User: The target is the proteic killer suppression protein from Rhodospirillales, and the binder is a 70-residue minibinder.

Target sequence: MRDIKHRGLRELFENGQSRYVDKRFQKNALLILDHLDGIADLADCMGVRKFHPLIGNRAGQYAMSVSGNWRITFTWDGKDIVILDLEDYH

Starting binder: HLTEEEKEERKKELIKKYEEEARELAKEYYIILKRLKKEGIITKKEANELFELVNKILVVIMNKKLAAAQ

This is the structural model for those sequences.
């Protein structure tokens, strides 16, 4: 994992908590970030947290479910992950 | 007005619909790939390659559906 563009997720990953991430999501979000930091191949995401590709103008991005309609989105360039956002996908 | 707002809302609904379809189809293919790897029918390398191909195919299919529905 090369970068985290979202401030709250970056603080959560570095410090174990962040006031910019709802406490309801912090445990699951941190589990996702730890997983993505440890992968060797994108296939290590297969079947994890409803992993799936995004489509349309977001093609090239992927998502994992945090809870309910909330997801973490990220890119994979063949080598590294960049975390983009924590978003309410409604 | 009416056309602009309705077009944008419809586009969001279509993206949601086809992305959910992609997610459900991906789940089915991922289950198969995991089983084939566990049973030794394909190698880890082959499973990784097929996984990335599945993702690419699904994005292409769903993007074509999006274009056709707009």
């Amino acid at each position: 994992m090369r970068d985290i563009k979202h401030r709250g997720l970056r603080e959560l990953f570095e410090n174990g908590q962040s006031r910019y991430v709802d406490k309801r999501f912090q445990k699951n979000a941190l589990l996702i970030l730890d997983h993505l930091d440890g992968i060797a191949d994108l296939a290590d995401c297969m079947g994890v947290r409803k992993f799936h590709p995004l489509i349309g103008n977001r093609a090239g991005q992927y998502a994992m479910s945090v809870s309910g309609n909330w997801r973490i989105t990220f890119t994979w360039d063949g080598k590294d992950i960049v975390i983009l956002d924590l978003e309410d996908y409604h | 007005h009416l056309t602009e707002e309705e077009k944008e809302e419809r586009k969001k609904e279509l993206i949601k619909k086809y992305e959910e379809e992609a997610r459900e189809l991906a789940k089915e293919y991922y289950i198969i790939l995991k089983r084939l790897k566990k049973e030794g029918i394909i190698t880890k390398k082959e499973a990784n390659e097929l996984f990335e191909l599945v993702n690419k195919i699904l994005v292409v299919i769903m993007n074509k559906k999006l274009a056709a529905a707009q």

What is the site like?

Expert: It combines nonpolar target residues, including L42, A43, M46, F51, P53 and I55, with charged ones such as D41 and R71. Two binder helices lie against it. All structures and outcomes here are computed predictions, with no binding measurements behind them. Each design is compared with the reference, the best design so far.

User: What does I15V do in the binder's first helix?

Expert: The modelled interaction gets stronger, and this design becomes the reference. Valine is one carbon smaller, but both side chains only graze target I55 and Y89, so the contacts don't explain the gain.

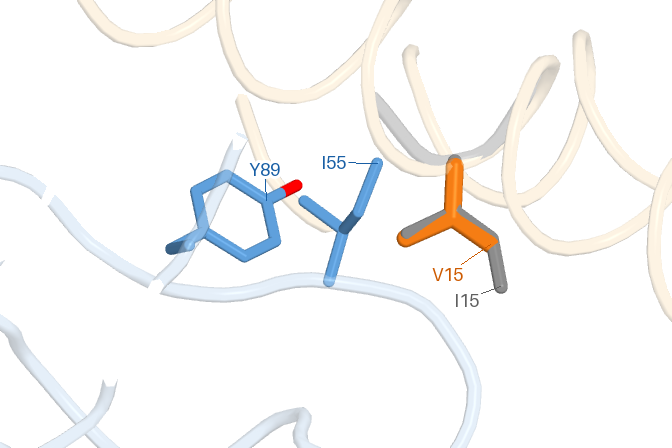
I15V beside target I55 and Y89, with the old side chain gray, the new one orange and target residues blue. Dashes in these pictures mark polar contacts in a single prediction; some don't hold up in repeat predictions, and the text doesn't count them.

User: And L66K, in the second helix?

Expert: It is expected to reduce affinity greatly. Leucine rests against target I55, whereas the lysine design cannot be placed with confidence. A charge probably suits that nonpolar neighbor poorly.

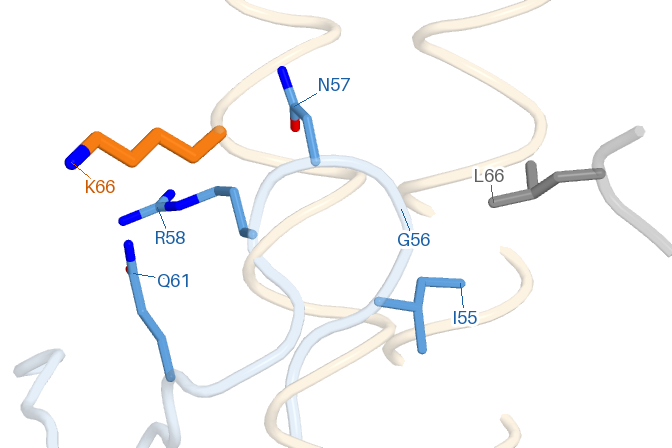
L66K overlaid on the reference's pose, near target I55, G56 and R58.

User: What about Y18S with E19T?

Expert: This is a far poorer predicted binder, with no reliable placement. In the reference, binder Y18 skims target I55, while binder E19 forms a salt bridge with target R71 and a hydrogen bond to Y89. Short, neutral threonine cannot replace that charge pair, a plausible cause, though neither mutation is tested alone.

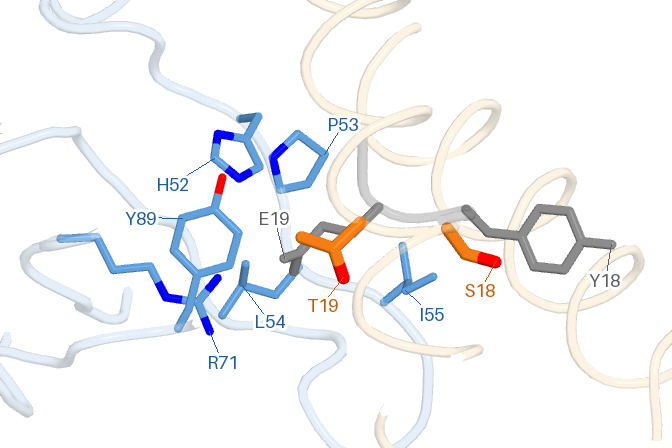
Y18S and E19T near target I55, R71 and Y89.

User: How do Y30I and N48T fare, one on each helix?

Expert: The modelled interaction gets much weaker. Binder Y30 lies against target M46 and F51; isoleucine keeps M46 but trades F51 for G47. Threonine at 48 retains target A43 and adds a hydrogen bond to D41. Losing the aromatic ring may outweigh that bond.

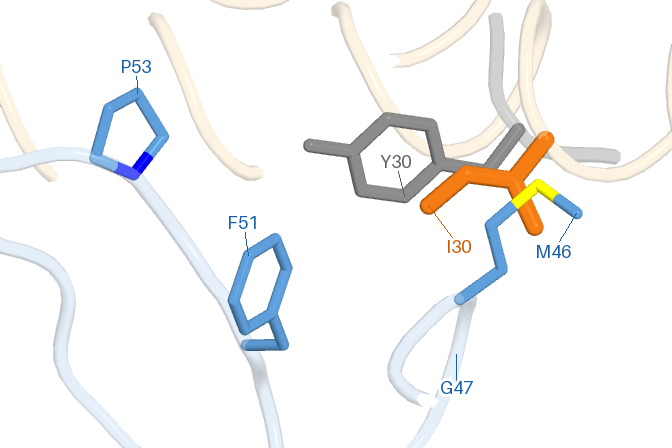
Y30I near target M46, G47 and F51.

User: What happens with N55G in the second helix?

Expert: Predicted affinity is about the same, so the reference stays. The asparagine only brushes target F51, P53 and Y62, and glycine makes no lasting contact, suggesting that asparagine contributes little here.

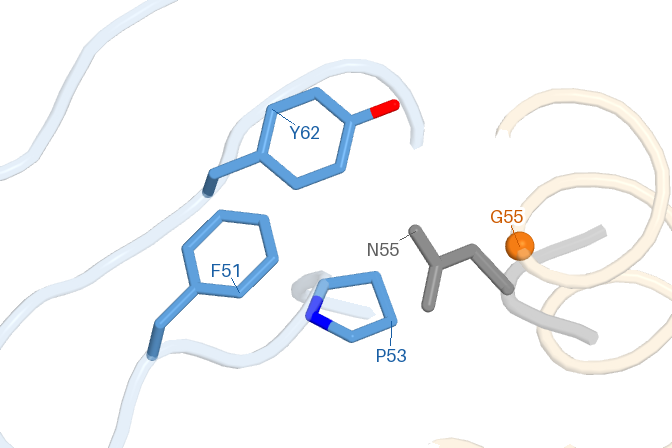
N55G beside target F51, P53 and Y62.

User: And K16E with T43S?

Expert: The modelled interaction hardly changes, and neither is kept. Glutamate at 16 still lies against target Y89 and H90, though without lysine's hydrogen bond to the H90 backbone, so the positive charge seems dispensable. Binder loop position 43 has no stable target contact either way.

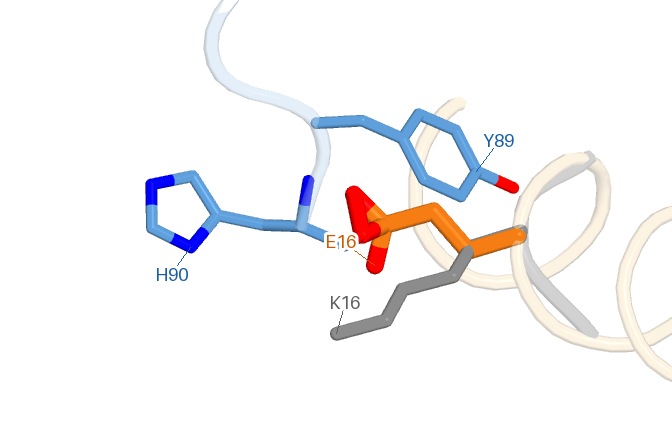
K16E beside target Y89 and H90.

User: What do R23M and K27F do in the first helix?

Expert: They are expected to reduce affinity sharply. Binder R23 leans on target H52, while binder K27 has no consistent partner. Both positive side chains become nonpolar, but the resulting placement is too uncertain to show what goes wrong.

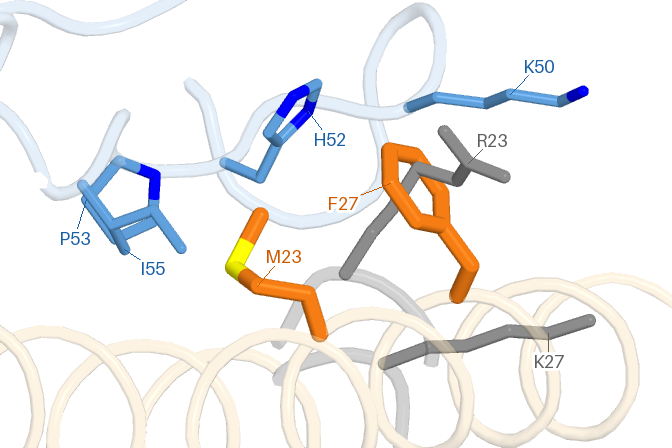
R23M and K27F near target K50, H52 and P53.

User: How about K34G with N63H?

Expert: The result is a much poorer predicted binder. Binder K34 touches target M46 and hydrogen-bonds to its backbone, whereas glycine scarcely reaches it. Histidine at 63 preserves asparagine's bond to the target G56 backbone. That points toward K34G, especially as glycine can destabilize helices, but histidine may contribute.

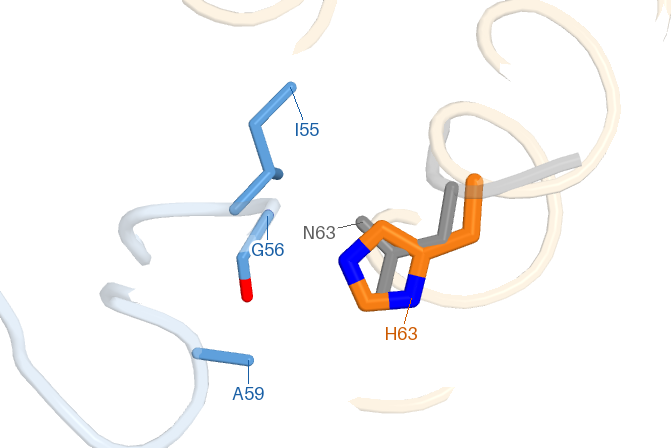
N63H near target I55, G56 and A59.

User: What comes of R23S with N55L?

Expert: The pair is expected to enhance affinity, and both join I15V in the reference. Leucine at 55 settles against target L42, F51 and P53, a nonpolar patch that asparagine hardly engages. Nearby, binder E52 gains contact with target L42 and a hydrogen bond to W76. Serine at 23 loosens the contact with target H52, so leucine is the likelier source of the gain, although it is not isolated.

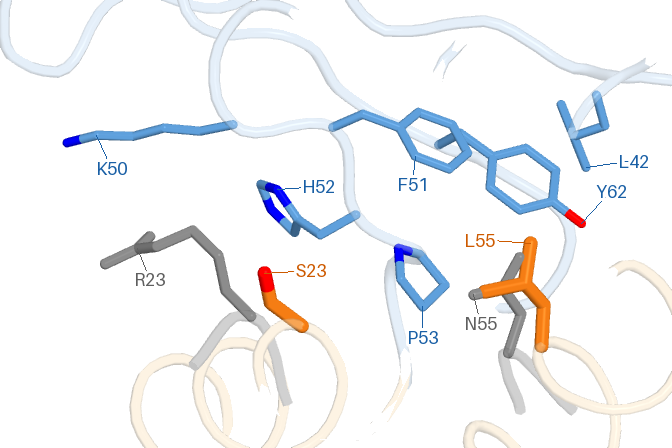
N55L and R23S near target L42, F51, H52 and P53.

User: And E52P with L55Y?

Expert: The modelled interaction becomes far weaker. Proline still touches target L42 and W76, but loses the W76 hydrogen bond and may distort the second helix. Tyrosine at 55 keeps target F51 and P53 while exchanging L42 for Y62, perhaps fitting less well than leucine. Either mutation could be responsible.

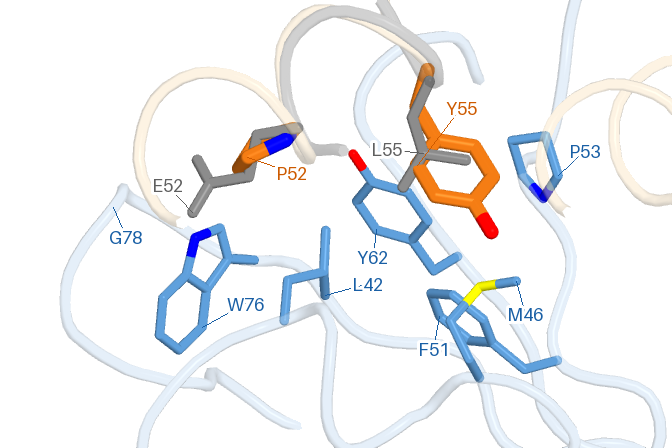
E52P and L55Y near target L42, F51, Y62 and W76.

User: What about S23N with V59A?

Expert: Predicted affinity falls steeply. Binder V59, in the second helix, sits against target P53 and A59; the smaller alanine only grazes target L54 and I55. Asparagine at 23 makes fuller contact with target H52 than serine does. Lost nonpolar packing is a reasonable explanation, without clearing S23N.

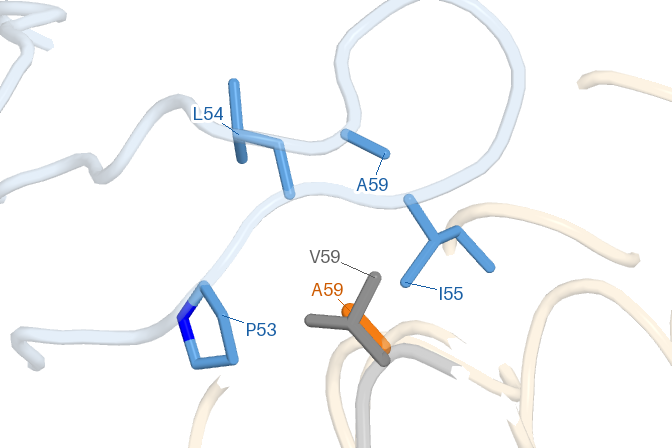
V59A near target P53, L54, I55 and A59.

User: And S23N paired with Y18D?

Expert: This too is a far poorer predicted binder. Asparagine again meets target H52, and aspartate, like tyrosine, only skims target I55, so the contacts offer no clear cause. Both new residues tend to be poor helix formers, which might matter within the first helix.

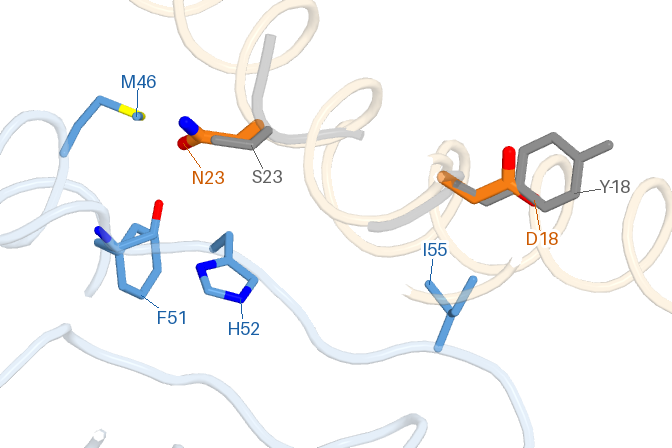
S23N and Y18D near target F51, H52 and I55.

User: How does S23R with A47F do?

Expert: The modelled interaction strengthens, making this the new reference. Arginine returns to 23 and lies along target K50 and H52. In the second helix, phenylalanine at 47 reaches target A43, where alanine has no regular contact, and binder F51 gains contact with target L42. Both larger side chains plausibly bury more surface, but their contributions cannot be separated.

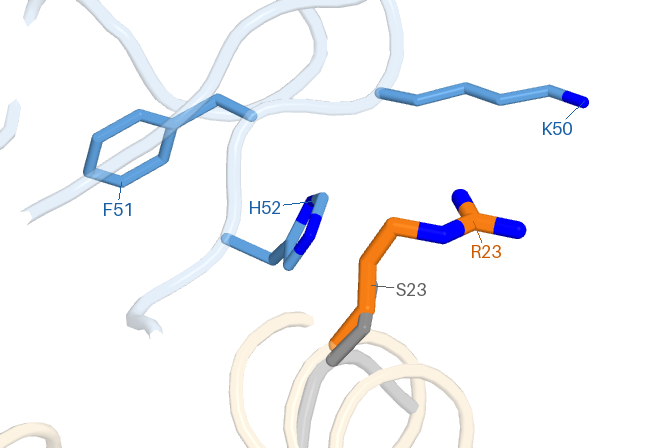
S23R beside target K50, F51 and H52.

User: What do R23K and Y30R do?

Expert: They are expected to reduce affinity greatly. Lysine keeps target K50 and H52, and arginine at 30 keeps target M46. Elsewhere, however, binder E19 loses its salt bridge with target R71, and binder F51 loses target L42 and F51. A charge beside nonpolar M46 may unsettle the interface, though R23K could share the blame.

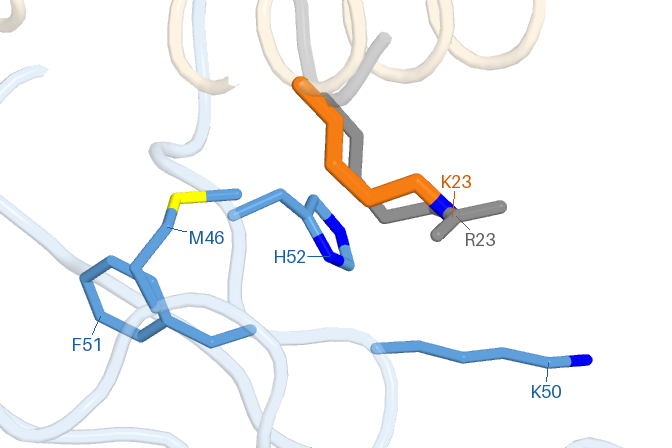
R23K near target M46, K50 and H52.

User: And A26G with N48Y?

Expert: Predicted binding is essentially unchanged, and the reference stays. Binder position 26 just brushes target M46 either way. Tyrosine at 48 spreads over target A40, D41, A43 and D44, hydrogen-bonding to D44 in place of D41. Broader contact brings no net benefit in this pairing.

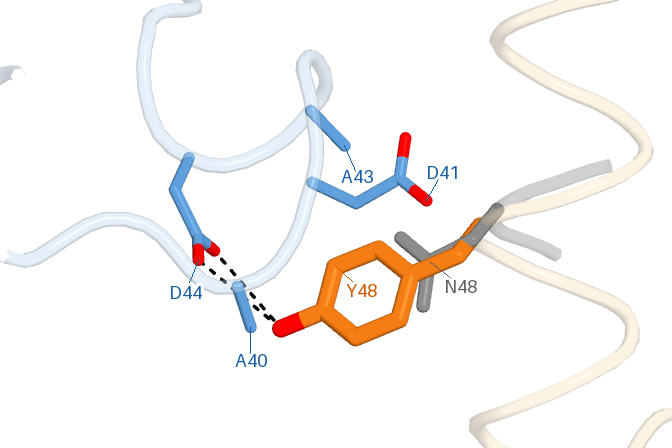
N48Y beside target A40, D41, A43 and D44.

User: What does A22F do in the first helix?

Expert: It makes a much poorer predicted binder. Alanine scarcely meets target P53, while phenylalanine presses on P53 and I55. Meanwhile, binder F51 loses target F51, and binder V59 loses target A59. The ring may wedge the second helix away from its partners.

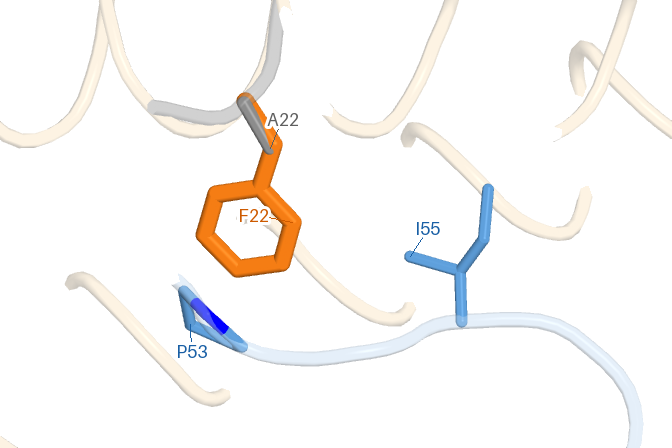
A22F beside target P53 and I55.

User: Which design is best overall?

Expert: The one carrying I15V, A47F and N55L, with R23 restored. It is a far better predicted binder than the start, and its interface is modelled with confidence.

Final binder: HLTEEEKEERKKELVKKYEEEARELAKEYYIILKRLKKEGIITKKEFNELFELVLKILVVIMNKKLAAAQ

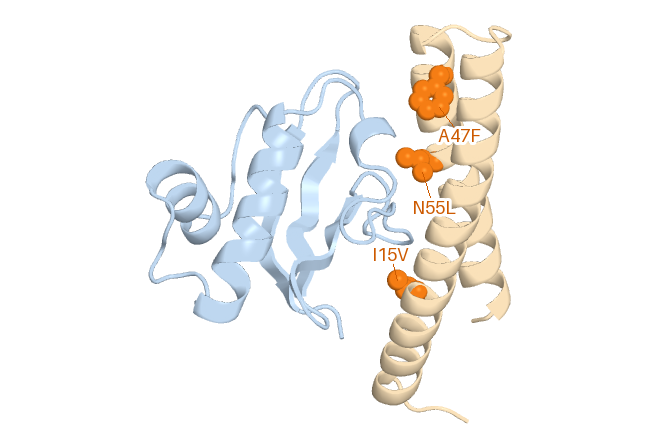
The final complex, with the target pale blue, the binder pale orange and the side chains of I15V, A47F and N55L as orange spheres.

User: What does this target want from a binder?

Expert: The predictions favor a nonpolar face on the second helix, with binder F47, F51, L55 and V59 covering target L42, A43, M46, F51 and P53. They also favor aromatic Y30 against target M46, and nonpolar binder V15, M62 and L66 toward target I55.

Around that core, the favored design pairs binder E19 with target R71 and lays binder R23 along target K50 and H52. Binder N48, E52 and N63 hydrogen-bond to target D41, W76 and the G56 backbone, respectively. Binder positions 16 and 43 appear more tolerant.

The clearest things to avoid are lysine at 66 and a bulky ring at 22. Less directly, paired mutations argue against shortening 19, 34 or 59, replacing the tyrosines at 18 and 30, or putting proline at 52.